Researcher: The target is a DNA-binding protein from Euryarchaeota, possibly a single domain of it.

Target sequence: MKREVIIDTNGLMIPGQFGIDIFMELKRLGFDSYVVPRASVRELEKISTQGRGRDSTAAKIALSLLDRCTIVEKEGFADDVIMELATSKEDTVLTSDVELKKRLCSKGVSIVQLRERTHLSL

Starting minibinder: MSLEEELIELLREGGVDEEAIIEIFIKALRAGNSPMFMIAFFILMFYELGFSREELEEIAEEMIREVEEVKSEEDLYRLYRKYQRRVEEAEQ

Co-folded model of the target and the binder:
Amino acid sequence: MKREVIIDTNGLMIPGQFGIDIFMELKRLGFDSYVVPRASVRELEKISTQGRGRDSTAAKIALSLLDRCTIVEKEGFADDVIMELATSKEDTVLTSDVELKKRLCSKGVSIVQLRERTHLSL
Amino acid sequence: MSLEEELIELLREGGVDEEAIIEIFIKALRAGNSPMFMIAFFILMFYELGFSREELEEIAEEMIREVEEVKSEEDLYRLYRKYQRRVEEAEQ
Repeated sequence: MKREVIIDTNGLMIPGQFGIDIFMELKRLGFDSYVVPRASVRELEKISTQGRGRDSTAAKIALSLLDRCTIVEKEGFADDVIMELATSKEDTVLTSDVELKKRLCSKGVSIVQLRERTHLSL
Repeated sequence: MSLEEELIELLREGGVDEEAIIEIFIKALRAGNSPMFMIAFFILMFYELGFSREELEEIAEEMIREVEEVKSEEDLYRLYRKYQRRVEEAEQ
């Protein structure tokens, strides 16, 4: 059985921002299916073309890694789509967004976070 | 040709740009080559800070030598922290 994790925009930028192989880390934590909302892909495209410096670089890297992911074509803002996909303690989201974490925690959803800028943990 | 050789060749040839370093970064990540992934990451960081081609080459050679001595994930984390500190110091 595949165990999936939903990755938001900021989660996909971690490899370029912090030099962390999130896929190796997520595999270590037991996840082998990586799900990304279409809205998050659109956000990355905007950052990669309209941004400069490290964030533009991190977005370009994130876009190159999407072939490792399944893109969900559900319409809406990224946070709203994530809230629709993640509904219970059986669902897991990788995010650093404080407000999104609060909303997900209120539903009992599991959160993967970057710790000490070096690794991912539940 | 190894990713280490590819990076050094890039830095020596004087044609280094962000896209070329990103390509090596992605290759290392796809290959599961954690040491080379870390090297490419920090070369990108120092590039973004305005380090010269010669400085980037010296740092890359230093990192490649240090990675050859890595025997554990803990060793790799120590190198990561070392270079993270160097980036932070250069940002000041």

Modeller: Every structure and binding outcome here is a computed prediction, and experiments could show something different.

Researcher: Would changing the binder by F25->Y + Y80->N tighten or loosen its grip on the target?

Modeller: Loosen it greatly, the predictions say. F25, on binder helix 2, rests against target P15 and I61. Tyrosine keeps I61 and hydrogen-bonds to the backbone of P15 and G16. On helix 5, asparagine loses Y80's hydrogen bond to the target F18 backbone, and binder E18 also loses its salt bridge to target K60. New hydrogen bonds apparently fail to compensate, and the starting design remains the incumbent.

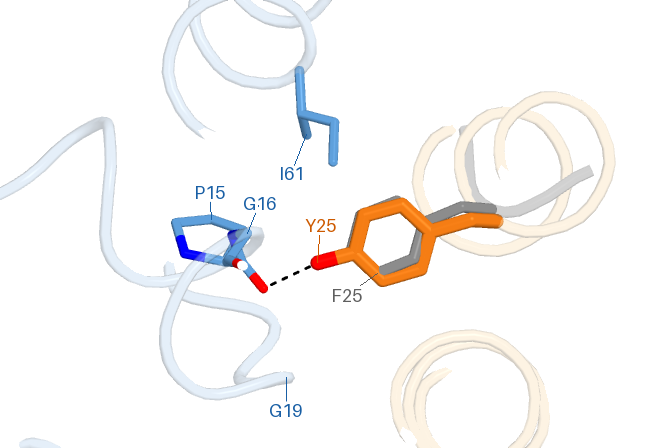
Binder F25->Y near target P15, G16, G19 and I61, with the old side chain gray, the new one orange and target residues blue. Each close-up shows one of several predicted models, with close polar atoms joined by dashes; the text follows the consensus of the predictions, so the two can differ.

Researcher: Does E18->Q + R30->K + Y80->V represent an improvement?

Modeller: No, a predicted regression. On helix 2, glutamine gives up E18's hydrogen bond to target T57 and, being uncharged, the salt bridge to K60. Valine cannot make Y80's hydrogen bond. Lysine preserves R30's links to the target S64 backbone and D67, so the other changes are likelier culprits.

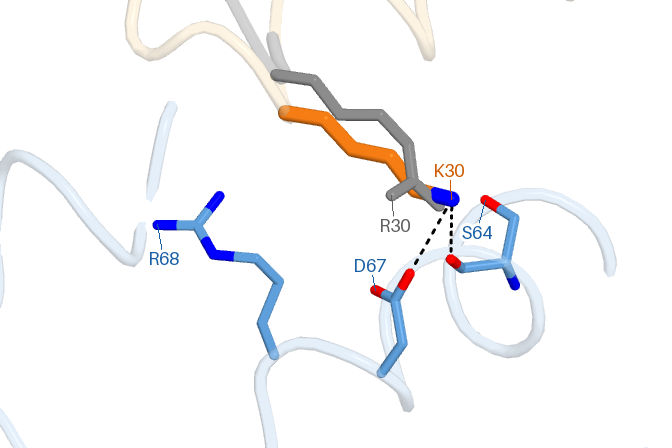
Binder R30->K beside target S64, D67 and R68.

Researcher: Is L29->W + F41->W + Y80->W likely to harm binding?

Modeller: Yes, the predicted harm is large. On helix 2, L29 lies against target D21 and L65, while tryptophan reaches P15, I22, F23 and L65. On helix 3, W41 trades F41's contact with target Q17 for backbone hydrogen bonds to P15 and G16. W80 only grazes the target. The bulkier rings may fit poorly despite their reach, but no single one can be blamed.

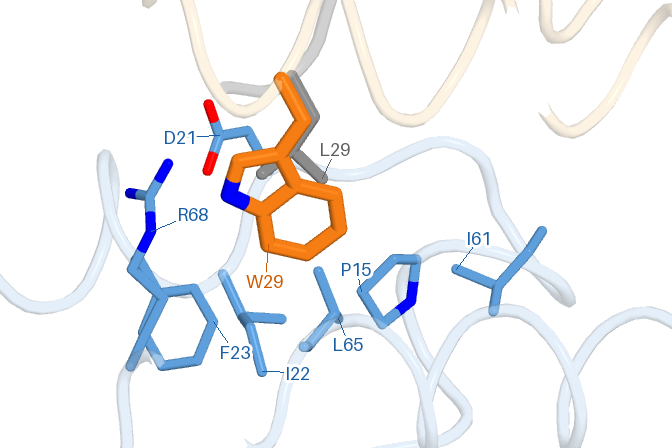
Binder L29->W among target P15, D21, I22, F23 and L65.

Researcher: Does F37->H + L44->A make the binder stick better?

Modeller: No, predicted binding gets worse. Both sit on helix 3. F37 covers the target's G19, I20 and D21 loop, whereas histidine hydrogen-bonds to the G19 backbone but leaves I20. Alanine falls short of target T57, which L44 touches, and binder E18 loses T57 and K60. Reduced nonpolar coverage is a plausible cause.

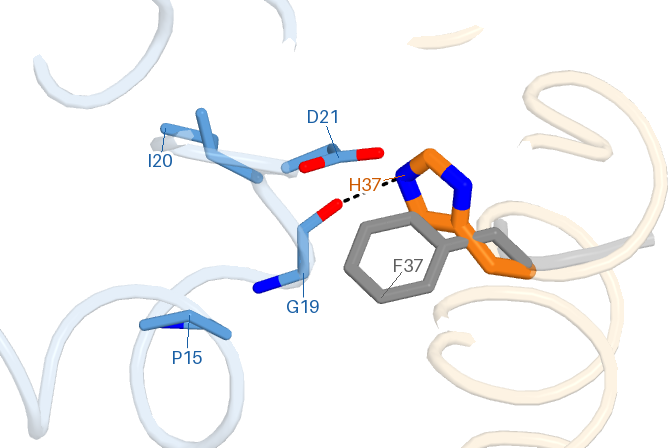
Binder F37->H by target G19, I20 and D21.

Researcher: Would F25->Y + Y80->S + R81->L tighten or loosen the grip?

Modeller: Loosen it, as modelled. Y25 keeps target P15 and I61 and adds a hydrogen bond to the P15 backbone. On helix 5, serine loses Y80's bond to target F18, and leucine drops R81's faint contact with E116. Burying a hydroxyl at 25 may cost more than its bond repays, though position 80 could also be responsible.

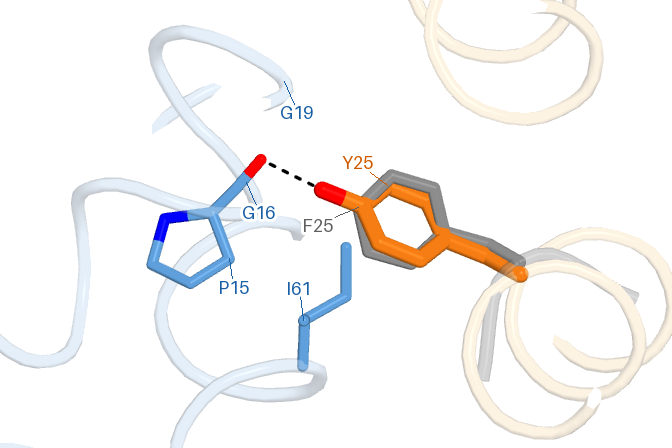
Binder F25->Y next to target P15, G16 and I61.

Researcher: Is F37->Q + L44->P + M45->Q an improvement?

Modeller: No, a large computed regression. Q37 hydrogen-bonds to target D21 but no longer covers G19 and I20. P44 loses target T57, and Q45 loses methionine's contact with R54. Proline also lacks the backbone NH that a helix needs, so it may distort helix 3.

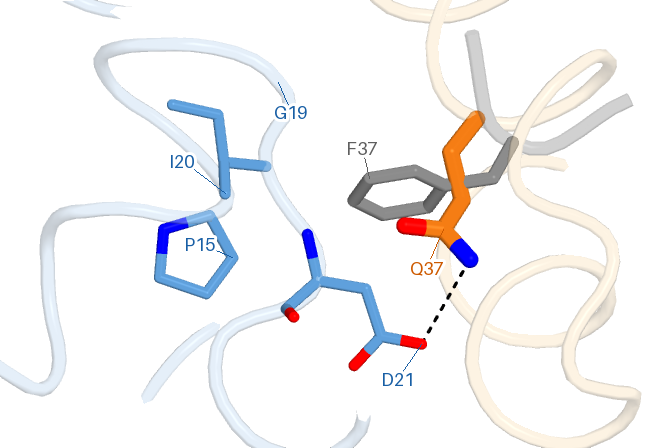
Binder F37->Q near target G19, I20 and D21.

Researcher: Is F41->H + L44->N + Y80->R likely to be harmful?

Modeller: Yes, likely harmful. Histidine keeps target F18 and G19 but loses Q17, and asparagine leaves T57. R80 finds hydrogen bonds to the target G19 and T118 backbones, while binder E18 loses its salt bridge. I infer that extra polar bonds are a poor substitute for helix 3's hydrophobic face.

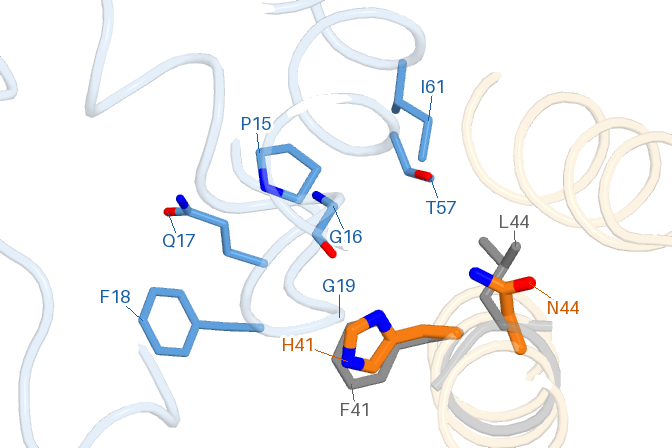
Binder F41->H + L44->N with target Q17, F18, G19 and T57.

Researcher: Does I21->L + Y77->D make it stick better?

Modeller: Yes, predicted binding improves, and this variant becomes the incumbent. Position 21, on helix 2, has no lasting target contact before or after. On helix 5, Y77 only brushes target T118, and aspartate makes no stable contact. Binder E18 even loses its packing against T57, so the contacts don't explain the gain.

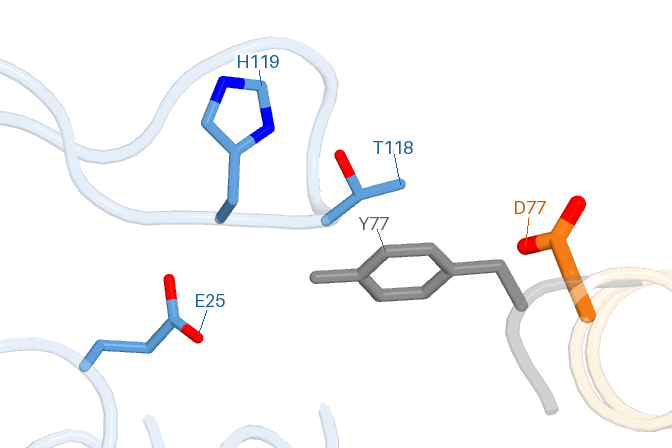
Binder Y77->D near target E25, T118 and H119.

Researcher: On that incumbent, would I22->M + L29->K + F37->W tighten or loosen the grip?

Modeller: Loosen it drastically, with no reliable binding arrangement predicted. In the incumbent, I22 on helix 2 sits against target T57, K60 and I61, L29 against D21 and L65, and F37 over the loop. A charge beside L65 or a larger ring on the loop could be disruptive, but there are no trustworthy new contacts to judge from.

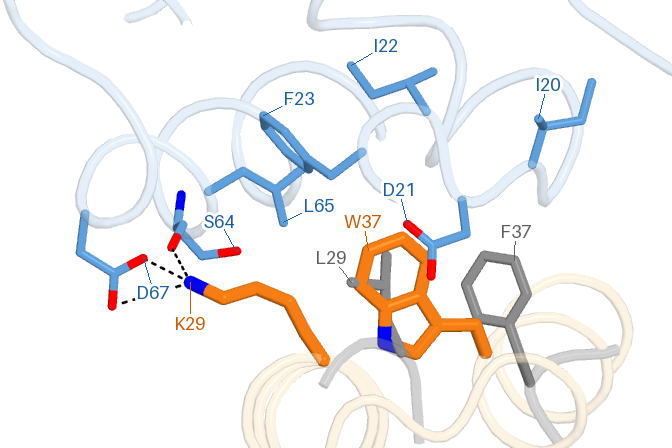
Binder L29->K + F37->W with target I20, D21, F23 and L65.

Researcher: Does I26->V + R30->K + E48->L represent an improvement?

Modeller: Yes, a predicted improvement, making it the incumbent. On helix 2, the smaller V26 keeps target S64 but releases I61 and L65, while binder L29 gains P15. K30 retains the S64 hydrogen bond and D67 salt bridge. On helix 3, E48 touches target G53 and R54 and hydrogen-bonds to T57, whereas leucine simply nestles against T57. Threonine's methyl group may suit a nonpolar partner, though the credit belongs to the combination.

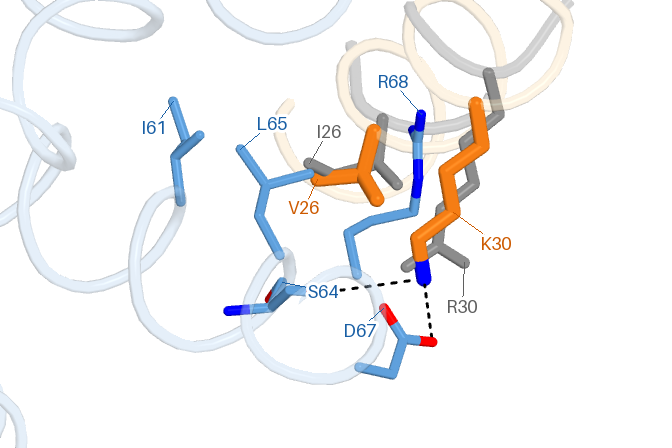
Binder I26->V + R30->K beside target I61, S64, L65 and D67.

Researcher: Is adding S34->R + M45->Q likely to harm binding?

Modeller: No, likely neutral, so the incumbent stays. On helix 3, the longer R34 leans on target M24, which serine scarcely reaches. Q45 replaces methionine's packing against target R54 with a hydrogen bond. Arginine offers both a hydrocarbon stem and a polar tip, which may let either partner serve.

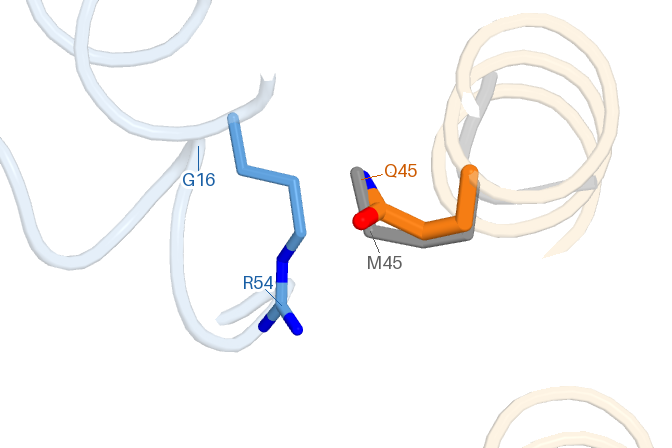
Binder M45->Q near target G16 and R54.

Researcher: Does F25->Q + M45->L + L48->A make it stick better?

Modeller: No, predicted binding is much worse. Glutamine makes only glancing contact with target P15 and I61, where the phenyl ring sits closely. L45 still meets target R54, but A48 and the unchanged L44 both lose T57. Stripping hydrophobic contact from both patches probably explains the drop.

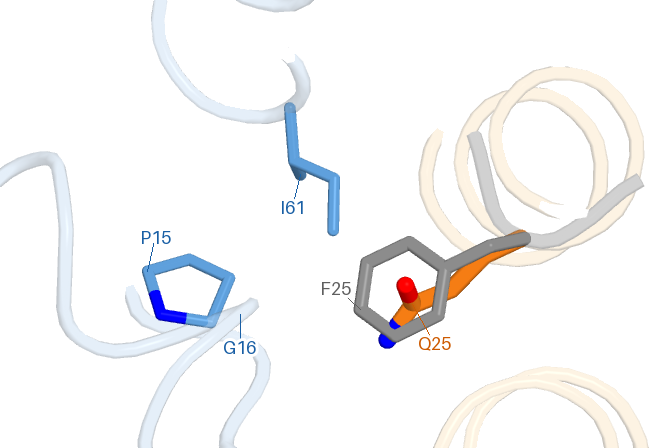
Binder F25->Q facing target P15, G16 and I61.

Researcher: Would G14->P + F25->Y tighten or loosen the grip?

Modeller: Loosen it, by prediction. Binder position 14 lies in a loop and has no lasting target contact either way. Y25 again touches target P15 and I61 and bonds to the P15 backbone, while binder L29 loses P15. Tyrosine at 25 now recurs in several poorer variants, which points to the hydroxyl, though proline could strain the loop.

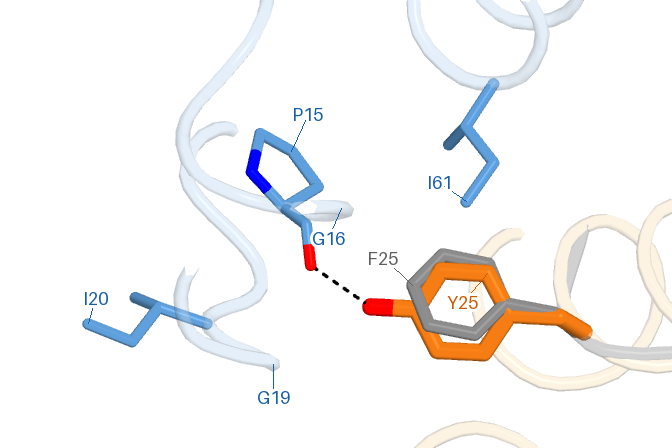
Binder F25->Y alongside target P15, G16, G19 and I61.

Researcher: Is A20->R + Q84->M an improvement?

Modeller: No, computed binding is neither better nor worse. Position 20, on helix 2, stays clear of the target. On helix 5, Q84 skims target R117 and methionine skims F18 instead, probably too lightly to matter. Binder L29 loses target P15 without evident cost.

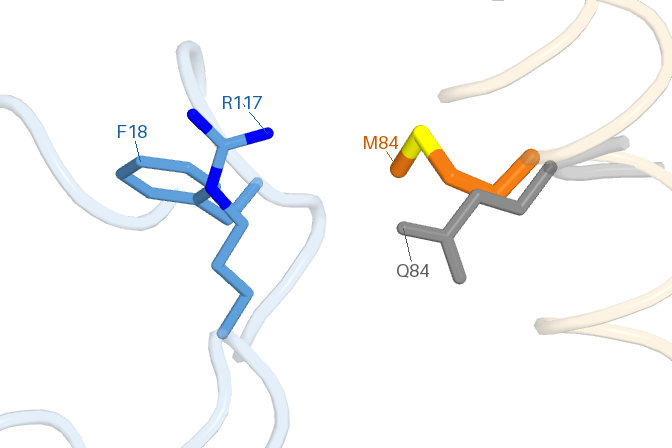
Binder Q84->M near target F18 and R117.

Researcher: Is E62->K + K71->R + Q84->M likely to be harmful?

Modeller: No, likely neutral. Position 62 on helix 4 and position 71 in a loop have no stable target contact before or after, which may be why even a charge reversal passes unnoticed. M84 again just brushes target F18.

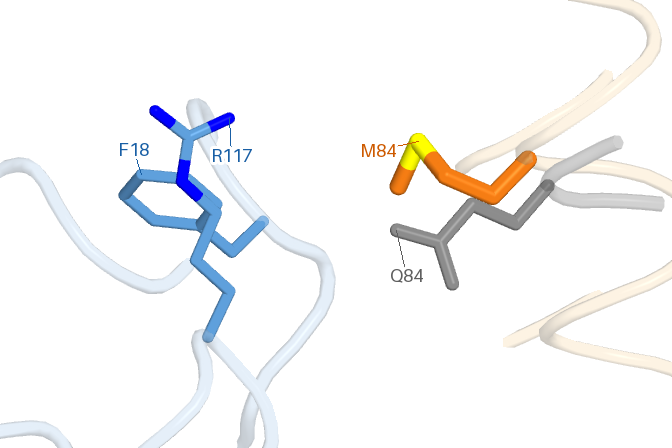
Binder Q84->M with target F18 and R117.

Researcher: Does R53->P + Y80->N + R81->H make it stick better?

Modeller: No, predicted binding stays roughly where it is. Position 53, on helix 4, and position 81 make no lasting contact either way. N80 loses the hydrogen bond to the target F18 backbone, so that bond looks dispensable in this incumbent. That shifts suspicion toward the changes accompanying position 80 in earlier variants.

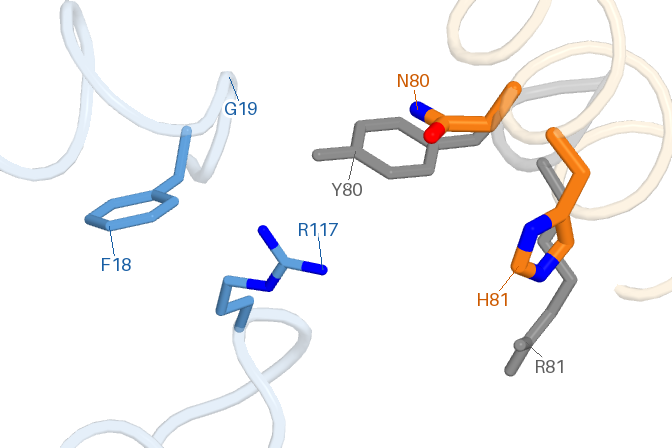
Binder Y80->N + R81->H near target F18, G19 and R117.

Researcher: Would M38->L + R81->L tighten or loosen the grip?

Modeller: Neither, most likely. Position 38 on helix 3 and position 81 on helix 5 have no persistent target contact with the old side chains or the new, so leucine presumably has little to add or disturb.

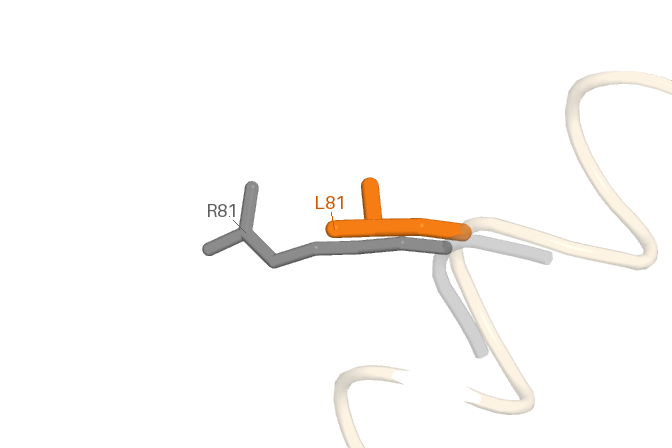
Binder R81->L, with no target residue close enough to be drawn.

Researcher: Does E4->R + Q84->M represent an improvement?

Modeller: No, modelled binding is about the same. Position 4, on helix 1, stays off the target, and M84 grazes target F18. Binder E18 gains packing against target K60 while L29 loses P15, with no clear net effect.

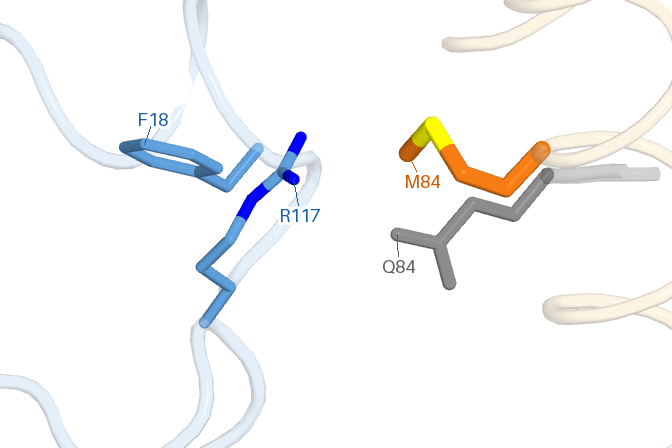
Binder Q84->M beside target F18 and R117.

Researcher: Which design comes out best overall?

Modeller: The incumbent, carrying I21->L + Y77->D and I26->V + R30->K + E48->L. It is predicted to bind far better than the start, with a confidently modelled interface.

Final sequence: MSLEEELIELLREGGVDEEALIEIFVKALKAGNSPMFMIAFFILMFYLLGFSREELEEIAEEMIREVEEVKSEEDLDRLYRKYQRRVEEAEQ

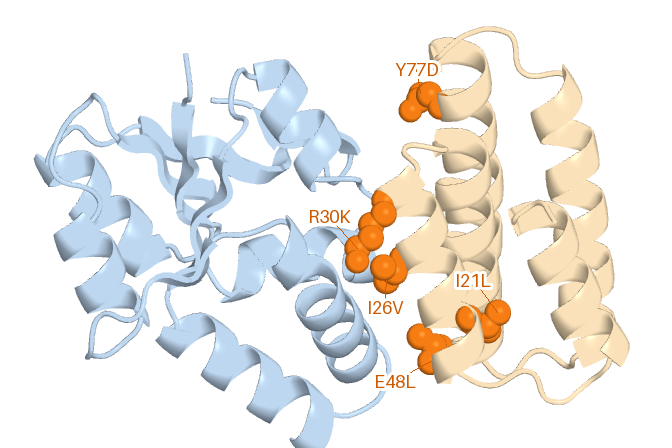
The whole final complex, with the target pale blue, the binder pale orange and side chains that differ from the start as orange spheres.

Researcher: What does this target want from a binder?

Modeller: The predictions favor a hydrophobic face on helices 2 and 3, though grouped changes make each preference an inference. They favor phenylalanine at binder 25 against target P15 and I61, and at 37 and 41 over the target's Q17 to D21 stretch. Aliphatic side chains suit the rest: binder I22, L44 and L48 around target T57, V26 by S64, and L29 by L65.

Complementary charges border that face, with binder E18 meeting target K60, K30 meeting D67 and E91 meeting R54, although E91 is never varied. Position 45 appears to accept methionine or glutamine, and the hydrogen bond from 80 seems optional. The best design also has L21 and D77, for reasons the contacts leave open.

The predictions argue against tyrosine or glutamine at 25, polar replacements at 37 and 41, crowding the face with tryptophans, charge at 29, and small, polar or helix-breaking residues at 44. Above all, they favor keeping close nonpolar packing over trading it for extra hydrogen bonds.